Engineer: The target is an HMA domain-containing protein from Eubacteriales, possibly just one domain of it: MGCCGHSNKDHSIVNTLNPQDGIVLKIEGMNCGHCKSSVEKALLKVPGVKQAEVDLAQKQAVVIGAVDRSILVKAVDEAGYRIINLP

The starting binder is an antibody Fv: VH: EVQLVQSGAEVKKPGSSVKVSCKASGYDLEDGYMHWVRQAPGQGLEWIGYINPEYDLKKYAQKFQGRVTLTSDKSTSTAYMELSSLRSEDTAVYYCAREGDGNIGMAVWGQGTTVTVSS VL: DIQMTQSPSSLSASVGDRVTITCRASEHIDDGLSWYQQKPGKVPKLLIYNADSLEEGVPSRFSGSGSGTDFTLTISSLQPEDVATYYCQHNGSVPFTFGQGTRLEIK

In silico complex, binder last:
Amino acid sequence: MGCCGHSNKDHSIVNTLNPQDGIVLKIEGMNCGHCKSSVEKALLKVPGVKQAEVDLAQKQAVVIGAVDRSILVKAVDEAGYRIINLP
Amino acid sequence: EVQLVQSGAEVKKPGSSVKVSCKASGYDLEDGYMHWVRQAPGQGLEWIGYINPEYDLKKYAQKFQGRVTLTSDKSTSTAYMELSSLRSEDTAVYYCAREGDGNIGMAVWGQGTTVTVSS
Amino acid sequence: DIQMTQSPSSLSASVGDRVTITCRASEHIDDGLSWYQQKPGKVPKLLIYNADSLEEGVPSRFSGSGSGTDFTLTISSLQPEDVATYYCQHNGSVPFTFGQGTRLEIK
């Protein structure tokens, strides 16, 4: 039965969300897998969010759902992370 | 070309307030983070806070919490920093600075506003 | 609060010398560090962001390196116009504190 008894998706599972299909948030201050989980949890609490997936290497999250970008930005800020403007 | 032009020098008495303006041109004020930084005579740089008008986000260094207010006016493309209950230690050059696109380095700086607090 | 400690506080070097300035963060900040140059009587100018990315228009003799807590700014061949005070700043968590500065002079 393999490994450490935890689901660790950061390196063994390719991200499935296409940035072109969702809202992209560029996020600074994430430095570990705990940060990934914290941001994903904060985003998933927002009503209308169906999926949220953080990529630590690219410092971004992709969010699928019927939701306003500004609400997502505030959720990330409340979680203690900072949104960087995208062009 | 992105430019930040600040208001002129101020001389203030202890206990009063100062409001420094920072007019942006060459970009939409709402599309980024505007930082405020000060430098006392002969001293280093000190971060005060930032504002992001698009998302109504404001953060201040704890040292300034309760005395500083950052605001902006989209119609005039101007950011403001107000510092209250001034003391002689607040004598400094105050800068506004904007982040570059896609990173958080402060790429564009205003020319600075000298605030002198003396009795 | 994350403290940034620069070393040395000041230095004097000759034109053509390789100059190294260091910055240490009290907490891990990944690559979230910027370097600024402030010439006498001038406003600060961004040199390096994200620890090692050179800002547009900055001469290639400037470079940055490091990750985590230990960072270095290097000037490969010092020029007379590089007389300035250099500051590091972290971008990890509020407040975004600066190092105390390093004054560089020509010998």

Where does it sit?

Analyst: Across target helix residues R69 to D77 and the loop from G80 to P87, with E28 and the strand residue K59 beside VL. Numbering is sequential along each chain, and residues without a VH or VL label are the target's. All structures and binding effects here come from computation, not measurement.

Engineer: How does VH H35D+N52Y+E99W affect the bound state?

Analyst: It is predicted to destabilise it. VH E99, in CDR-H3, forms a salt bridge with R82, while VH H35 and VH N52 only graze R82 and N85. The mutant has no reliable pose. Tryptophan cannot replace that charge, a plausible cause, though the swaps aren't separated.

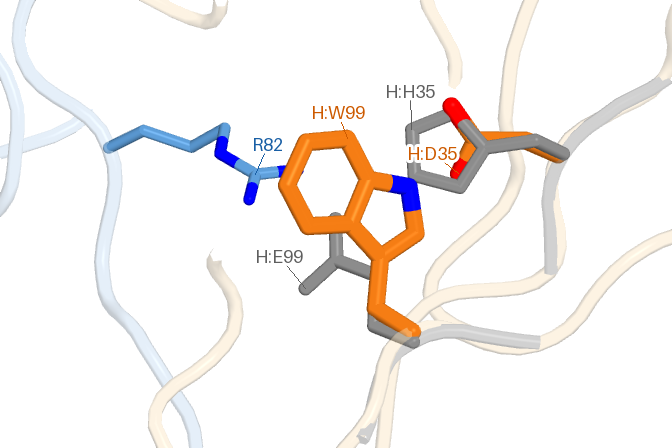
VH E99W and VH H35D are overlaid on the earlier pose near R82, with old side chains gray, new ones orange and target residues blue. In every panel, a dashed line is a polar contact in that particular model; the text counts only contacts that most of the models share.

Engineer: Is VH E99D alone a better binder than the running best?

Analyst: No, it is predicted to be poorer, and its pose is uncertain. Aspartate keeps the negative charge but is a methylene shorter, so the bridge to R82 probably needs glutamate's reach as well.

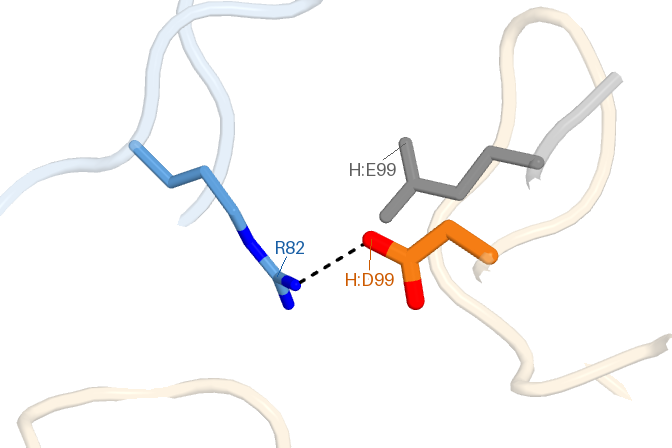
VH E99D is shown beside target R82.

Engineer: Is it true that VH Y33R+I104V with VL F96M binds more poorly?

Analyst: Yes, by prediction. All three original residues lie against R82. VH Y33 also packs against I83 and hydrogen-bonds to its backbone, and VH I104 touches E28 and I84. No dependable pose emerges. Putting an arginine beside R82 while reshaping its hydrophobic surroundings may be the trouble.

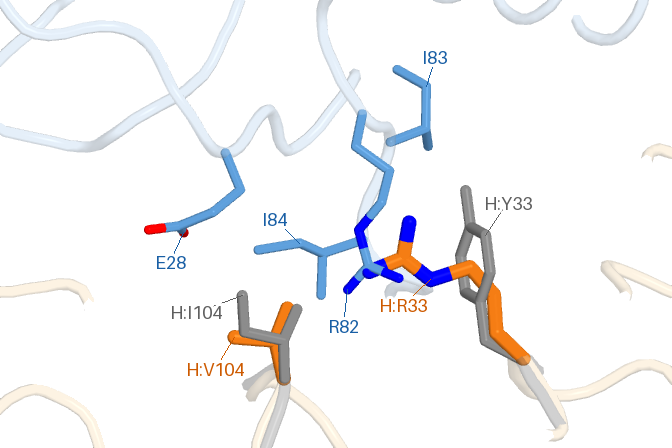
VH Y33R and VH I104V are overlaid on the earlier pose with target E28, R82, I83 and I84.

Engineer: Could VL S93N weaken the interaction?

Analyst: Unlikely; it is expected to stay similar. This CDR-L3 serine has no steady contact, and asparagine merely brushes G80. The swap isn't kept.

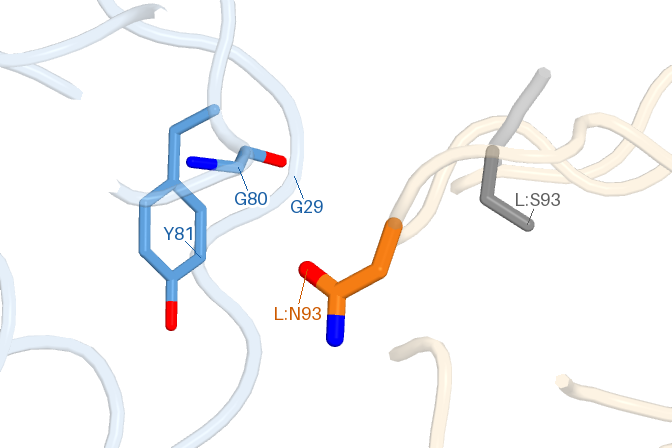
VL S93N is shown with target G29, G80 and Y81.

Engineer: Does VH Y55N lose affinity?

Analyst: Yes, predicted affinity drops. The CDR-H2 tyrosine hydrogen-bonds to R69 and rests on S70 and V73 in the helix. The mutant can't be placed with confidence. Asparagine can hydrogen-bond too, but presumably lacks the ring's length and broad packing surface.

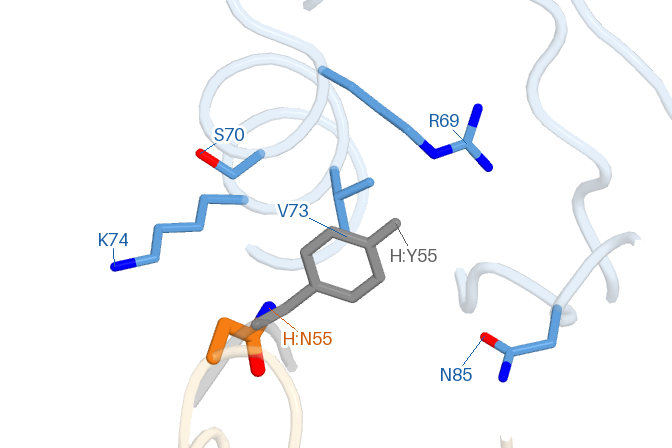
VH Y55N is overlaid on the earlier pose with target R69, S70, V73, K74 and N85.

Engineer: True or false: VL G92R changes binding very little.

Analyst: True, as modelled. Glycine and arginine both just skim G29, so the long side chain finds no partner. Elsewhere, VH Y33 loses its packing with I83 and VH I104 with E28. The starting design remains the running best.

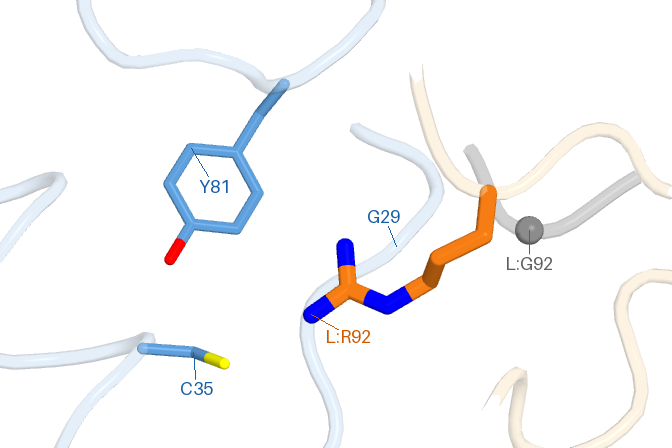
VL G92R is shown with target G29, C35 and Y81.

Engineer: What do VH N52Y+L57I and VL N91T together do to the bound state?

Analyst: They are predicted to stabilise it, making this the running best. VH Y52 lightly touches I83 as well as N85, VH I57 rests against D77 as leucine does, and VL T91 gives up a faint contact with E28. Such small changes don't explain the gain or single out a swap.

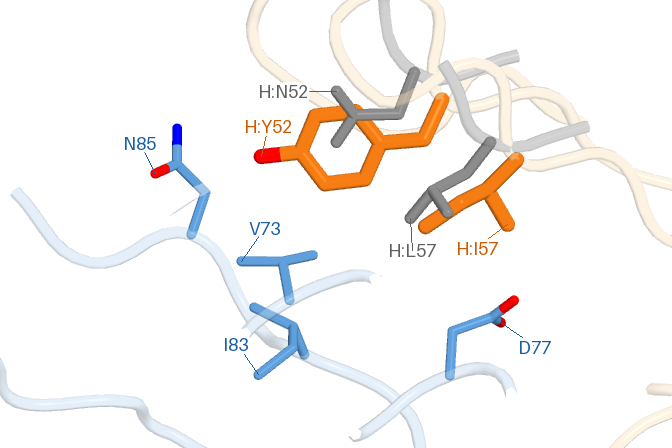
VH L57I and VH N52Y are shown with target V73, D77, I83 and N85.

Engineer: Does VH Y33A+E99Q with VL D30S bind better than that?

Analyst: No, it is predicted to be far poorer, with no trustworthy pose. Alanine removes the ring against R82 and the hydroxyl that reaches the I83 backbone. Glutamine keeps the length of VH E99 but not its charge. VL D30 packs against H6 and N31 before the swap. I suspect the combined losses around R82.

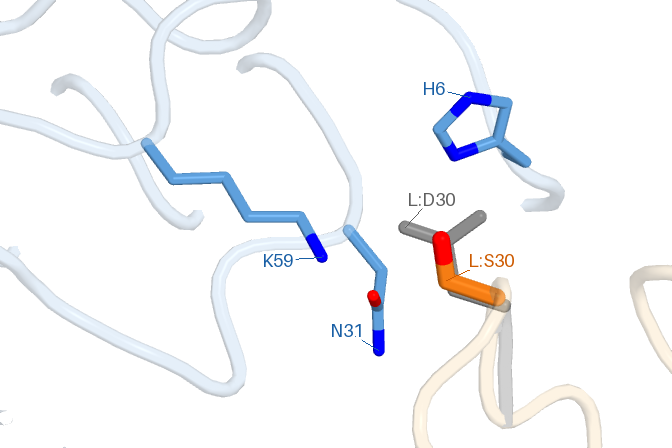
VL D30S is overlaid on the earlier pose with target H6, N31 and K59.

Engineer: Is it true that VL D31E binds more poorly than the running best?

Analyst: No, predicted binding is comparable. The CDR-L1 aspartate sits near the like-charged E28. With glutamate the pose shifts and the side chain has no steady contact, so any relief from repulsion brings no evident benefit. Aspartate stays.

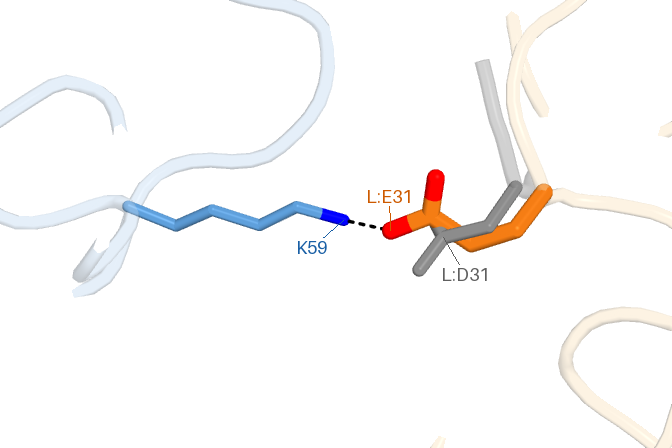
VL D31E is shown with target K59.

Engineer: Could VL S93N weaken the interaction on the present background?

Analyst: Unlikely; it is predicted to strengthen it, and it joins the running best. Where serine makes no steady contact, asparagine now hydrogen-bonds to the G80 backbone. The same swap is neutral in the starting design, so the intervening changes may position its amide better.

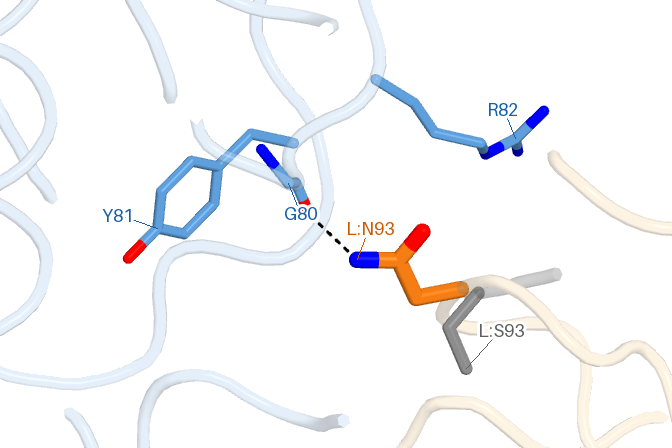
VL S93N is shown with target G80, Y81 and R82.

Engineer: Does VL D30S alone lose affinity?

Analyst: No, computed affinity is preserved. Packing against N31 fades to a light touch, while VH D101 gains contact with P87. The swap isn't kept, but its neutrality points toward the VH swaps as the problem in the earlier mutant containing it.

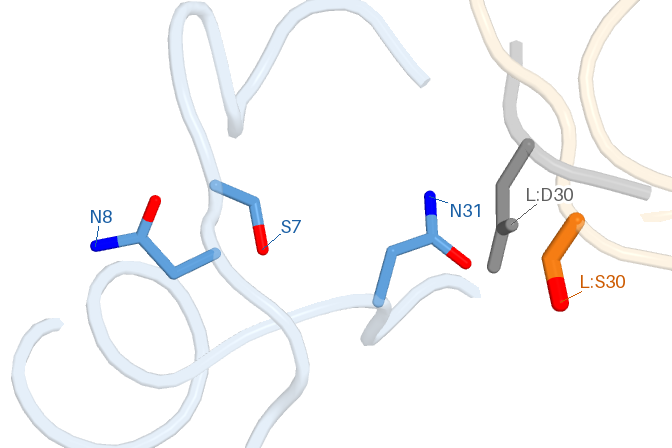
VL D30S is shown with target S7, N8 and N31.

Engineer: True or false: VL F96L changes binding very little.

Analyst: True, in the prediction. The CDR-L3 ring packs against R82, which leucine hardly reaches. Meanwhile VH Y33 gains packing with I83, VH I104 with I84, and VH Y55 a backbone hydrogen bond with K74, perhaps compensating. The running best is unchanged.

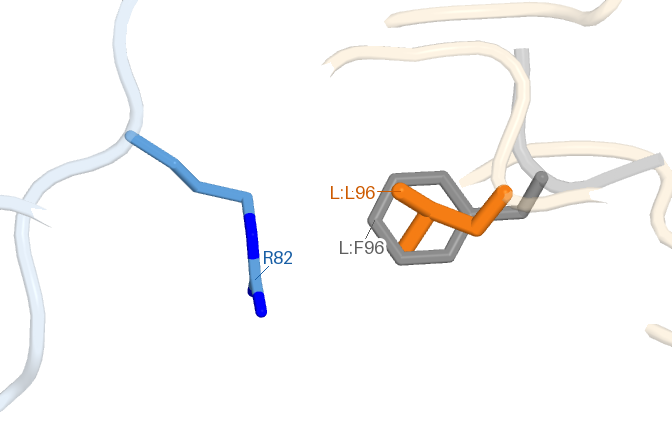
VL F96L is shown beside target R82.

Engineer: How does the bound state respond to VH Y33G with VL E27G+P95S?

Analyst: It is predicted to be destabilised. Glycine loses the I83 backbone bond and scarcely meets R82. VL E27 gives up only glancing contacts with M1 and G2, and VL position 95 has no steady contact either way. In the shifted pose, VH Y52 and VH I104 take up packing against R82, VL F96 leaves it, and VL D31 bridges to K59. The missing tyrosine is the likeliest cause, though it isn't isolated.

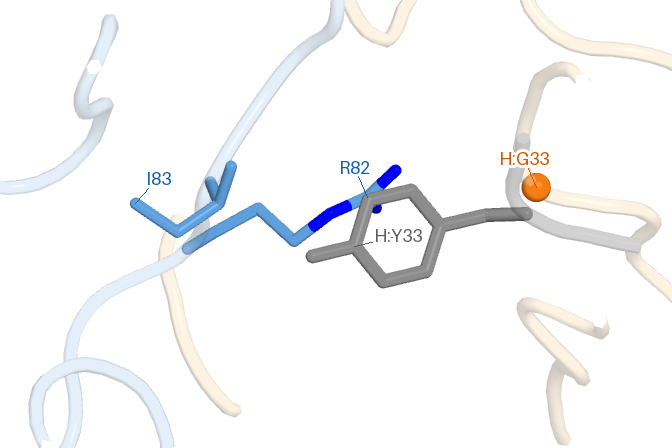
VH Y33G is shown with target R82 and I83.

Engineer: Is VL H28S+D30I+N93Q a better binder than the running best?

Analyst: No, it is modelled as poorer, and the pose moves. VL H28 packs against G5 and H6 and hydrogen-bonds to the G5 backbone; serine does neither. VL I30 still lies against N31. VL Q93 loses the G80 backbone bond, perhaps because its amide sits farther out. Either loss could matter.

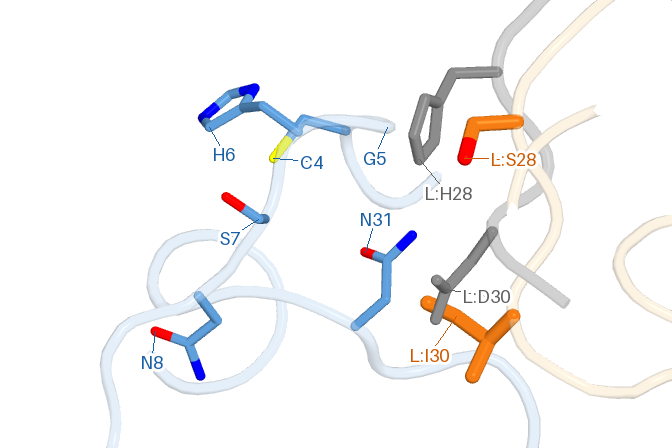
VL D30I and VL H28S are shown with target C4, G5, H6, S7, N8 and N31.

Engineer: Is it true that VH E54K+N103G with VL F96L binds more poorly?

Analyst: No, it is predicted to bind more strongly and becomes the running best. VH position 54 has no steady contact before or after, VH G103 newly grazes I84 and N85, and VL L96 loosens contact with R82. The pose shifts: VH Y33 packs against I83, VH Y52 against N85, and VH D101 hydrogen-bonds to N85, while VL N93 loses its G80 bond. Glycine may let CDR-H3 settle closer, but no swap can claim the credit.

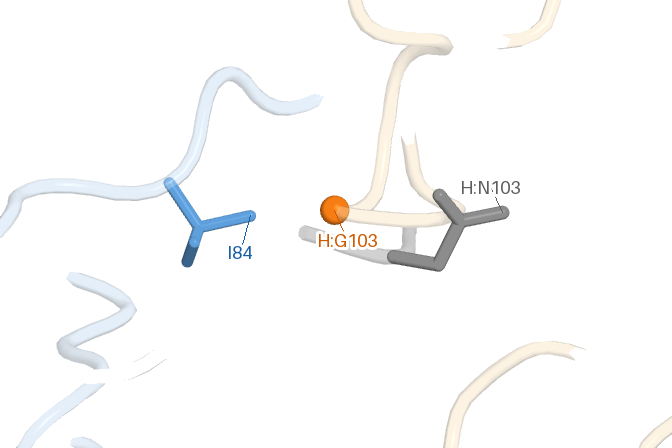
VH N103G is shown beside target I84.

Engineer: Could VL G32E weaken the interaction?

Analyst: Unlikely; it is expected to strengthen it, so it is carried forward. This CDR-L1 glycine only brushes E28 and K59. Glutamate forms a salt bridge with K59, hydrogen-bonds to N31 and the G29 backbone, and packs against E28. Those gains apparently outweigh having E28's like charge nearby.

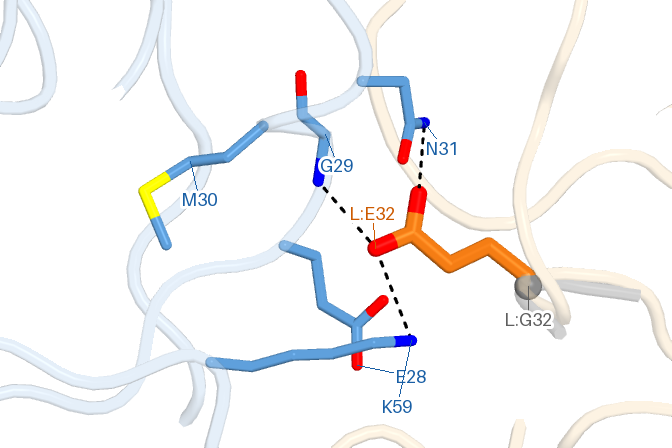
VL G32E is shown with target E28, G29, M30, N31 and K59.

Engineer: Does VH Y33S+Y52S with VL D31F lose affinity?

Analyst: Yes, the predicted loss is large. VH Y33's contacts with R82 and I83 vanish, as do VH Y52's packing and hydrogen bond with N85; both serines just graze N85. VL F31 trades a salt bridge with K59 for packing. VH D31, VH D101 and VH G102 also lose their bonds to N85, although VL L96 gains packing with R82. The tyrosines may brace this whole stretch, but the lost charge could contribute.

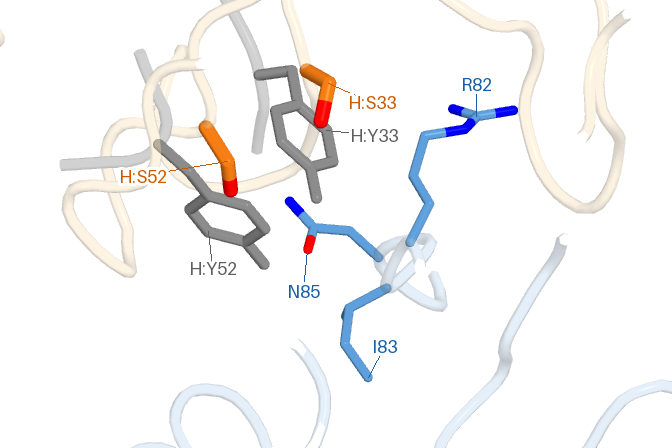
VH Y33S and VH Y52S are shown with target R82, I83 and N85.

Engineer: True or false: VL E55D changes binding very little.

Analyst: True, as computed. Neither acid makes steady target contact from this CDR-L2 position, so shortening it probably disturbs little. It isn't kept.

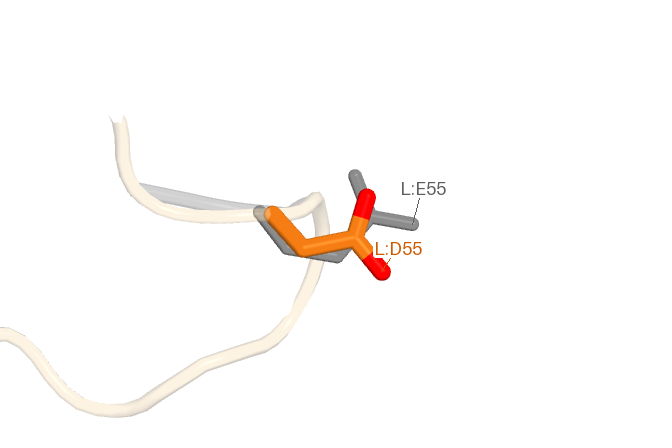
VL E55D is shown with no target residue close enough to draw.

Engineer: Which design is best overall?

Analyst: The one carrying VH N52Y+E54K+L57I+N103G and VL G32E+N91T+S93N+F96L. It is predicted to bind far better than the start, with moderate confidence in the interface: VH: EVQLVQSGAEVKKPGSSVKVSCKASGYDLEDGYMHWVRQAPGQGLEWIGYIYPKYDIKKYAQKFQGRVTLTSDKSTSTAYMELSSLRSEDTAVYYCAREGDGGIGMAVWGQGTTVTVSS VL: DIQMTQSPSSLSASVGDRVTITCRASEHIDDELSWYQQKPGKVPKLLIYNADSLEEGVPSRFSGSGSGTDFTLTISSLQPEDVATYYCQHTGNVPLTFGQGTRLEIK

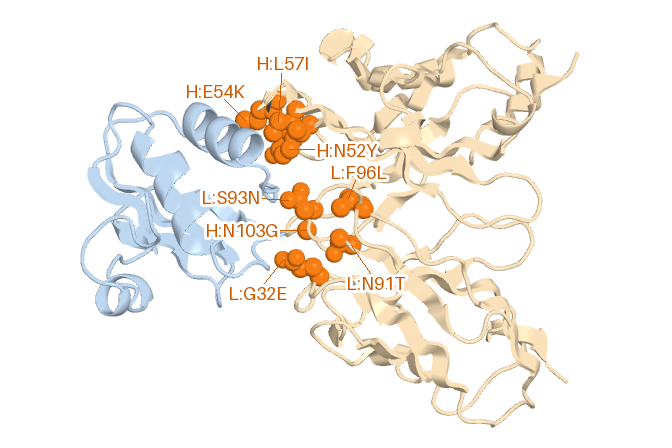
The final complex is shown with the target pale blue, the binder pale orange and side chains that differ from the start as orange spheres.

Engineer: So what does this target want from a binder?

Analyst: The predictions favor a close fit around R82 to N85. R82 takes a glutamate at VH 99, aromatic packing from VH Y33 and VH Y50, and backbone hydrogen bonds with VL T91 and VL G92. VH Y33 also bonds to the I83 backbone. N85 takes hydrogen bonds from VH Y52, VH D101 and the backbone at VH D31 and VH G102.

On the helix, they favor tyrosine at VH 55 against S70 and V73, while VH I57 packs against D77 and VH K59 pairs with its charge. On the VL side, they favor glutamate at 32, which joins VL D30 and VL D31 around the target's K59. Asparagine at VL 93 helps on a suitable background, and its G80 bond is back in the final model.

They argue against shortening VH E99 or replacing VH Y55 with asparagine. Every mutant that neutralises VH E99 or replaces VH Y33 also fares worse, though always alongside other swaps. VL 30, 31, 55, 92 and 96 each tolerate the single swap tried, without predicted gain.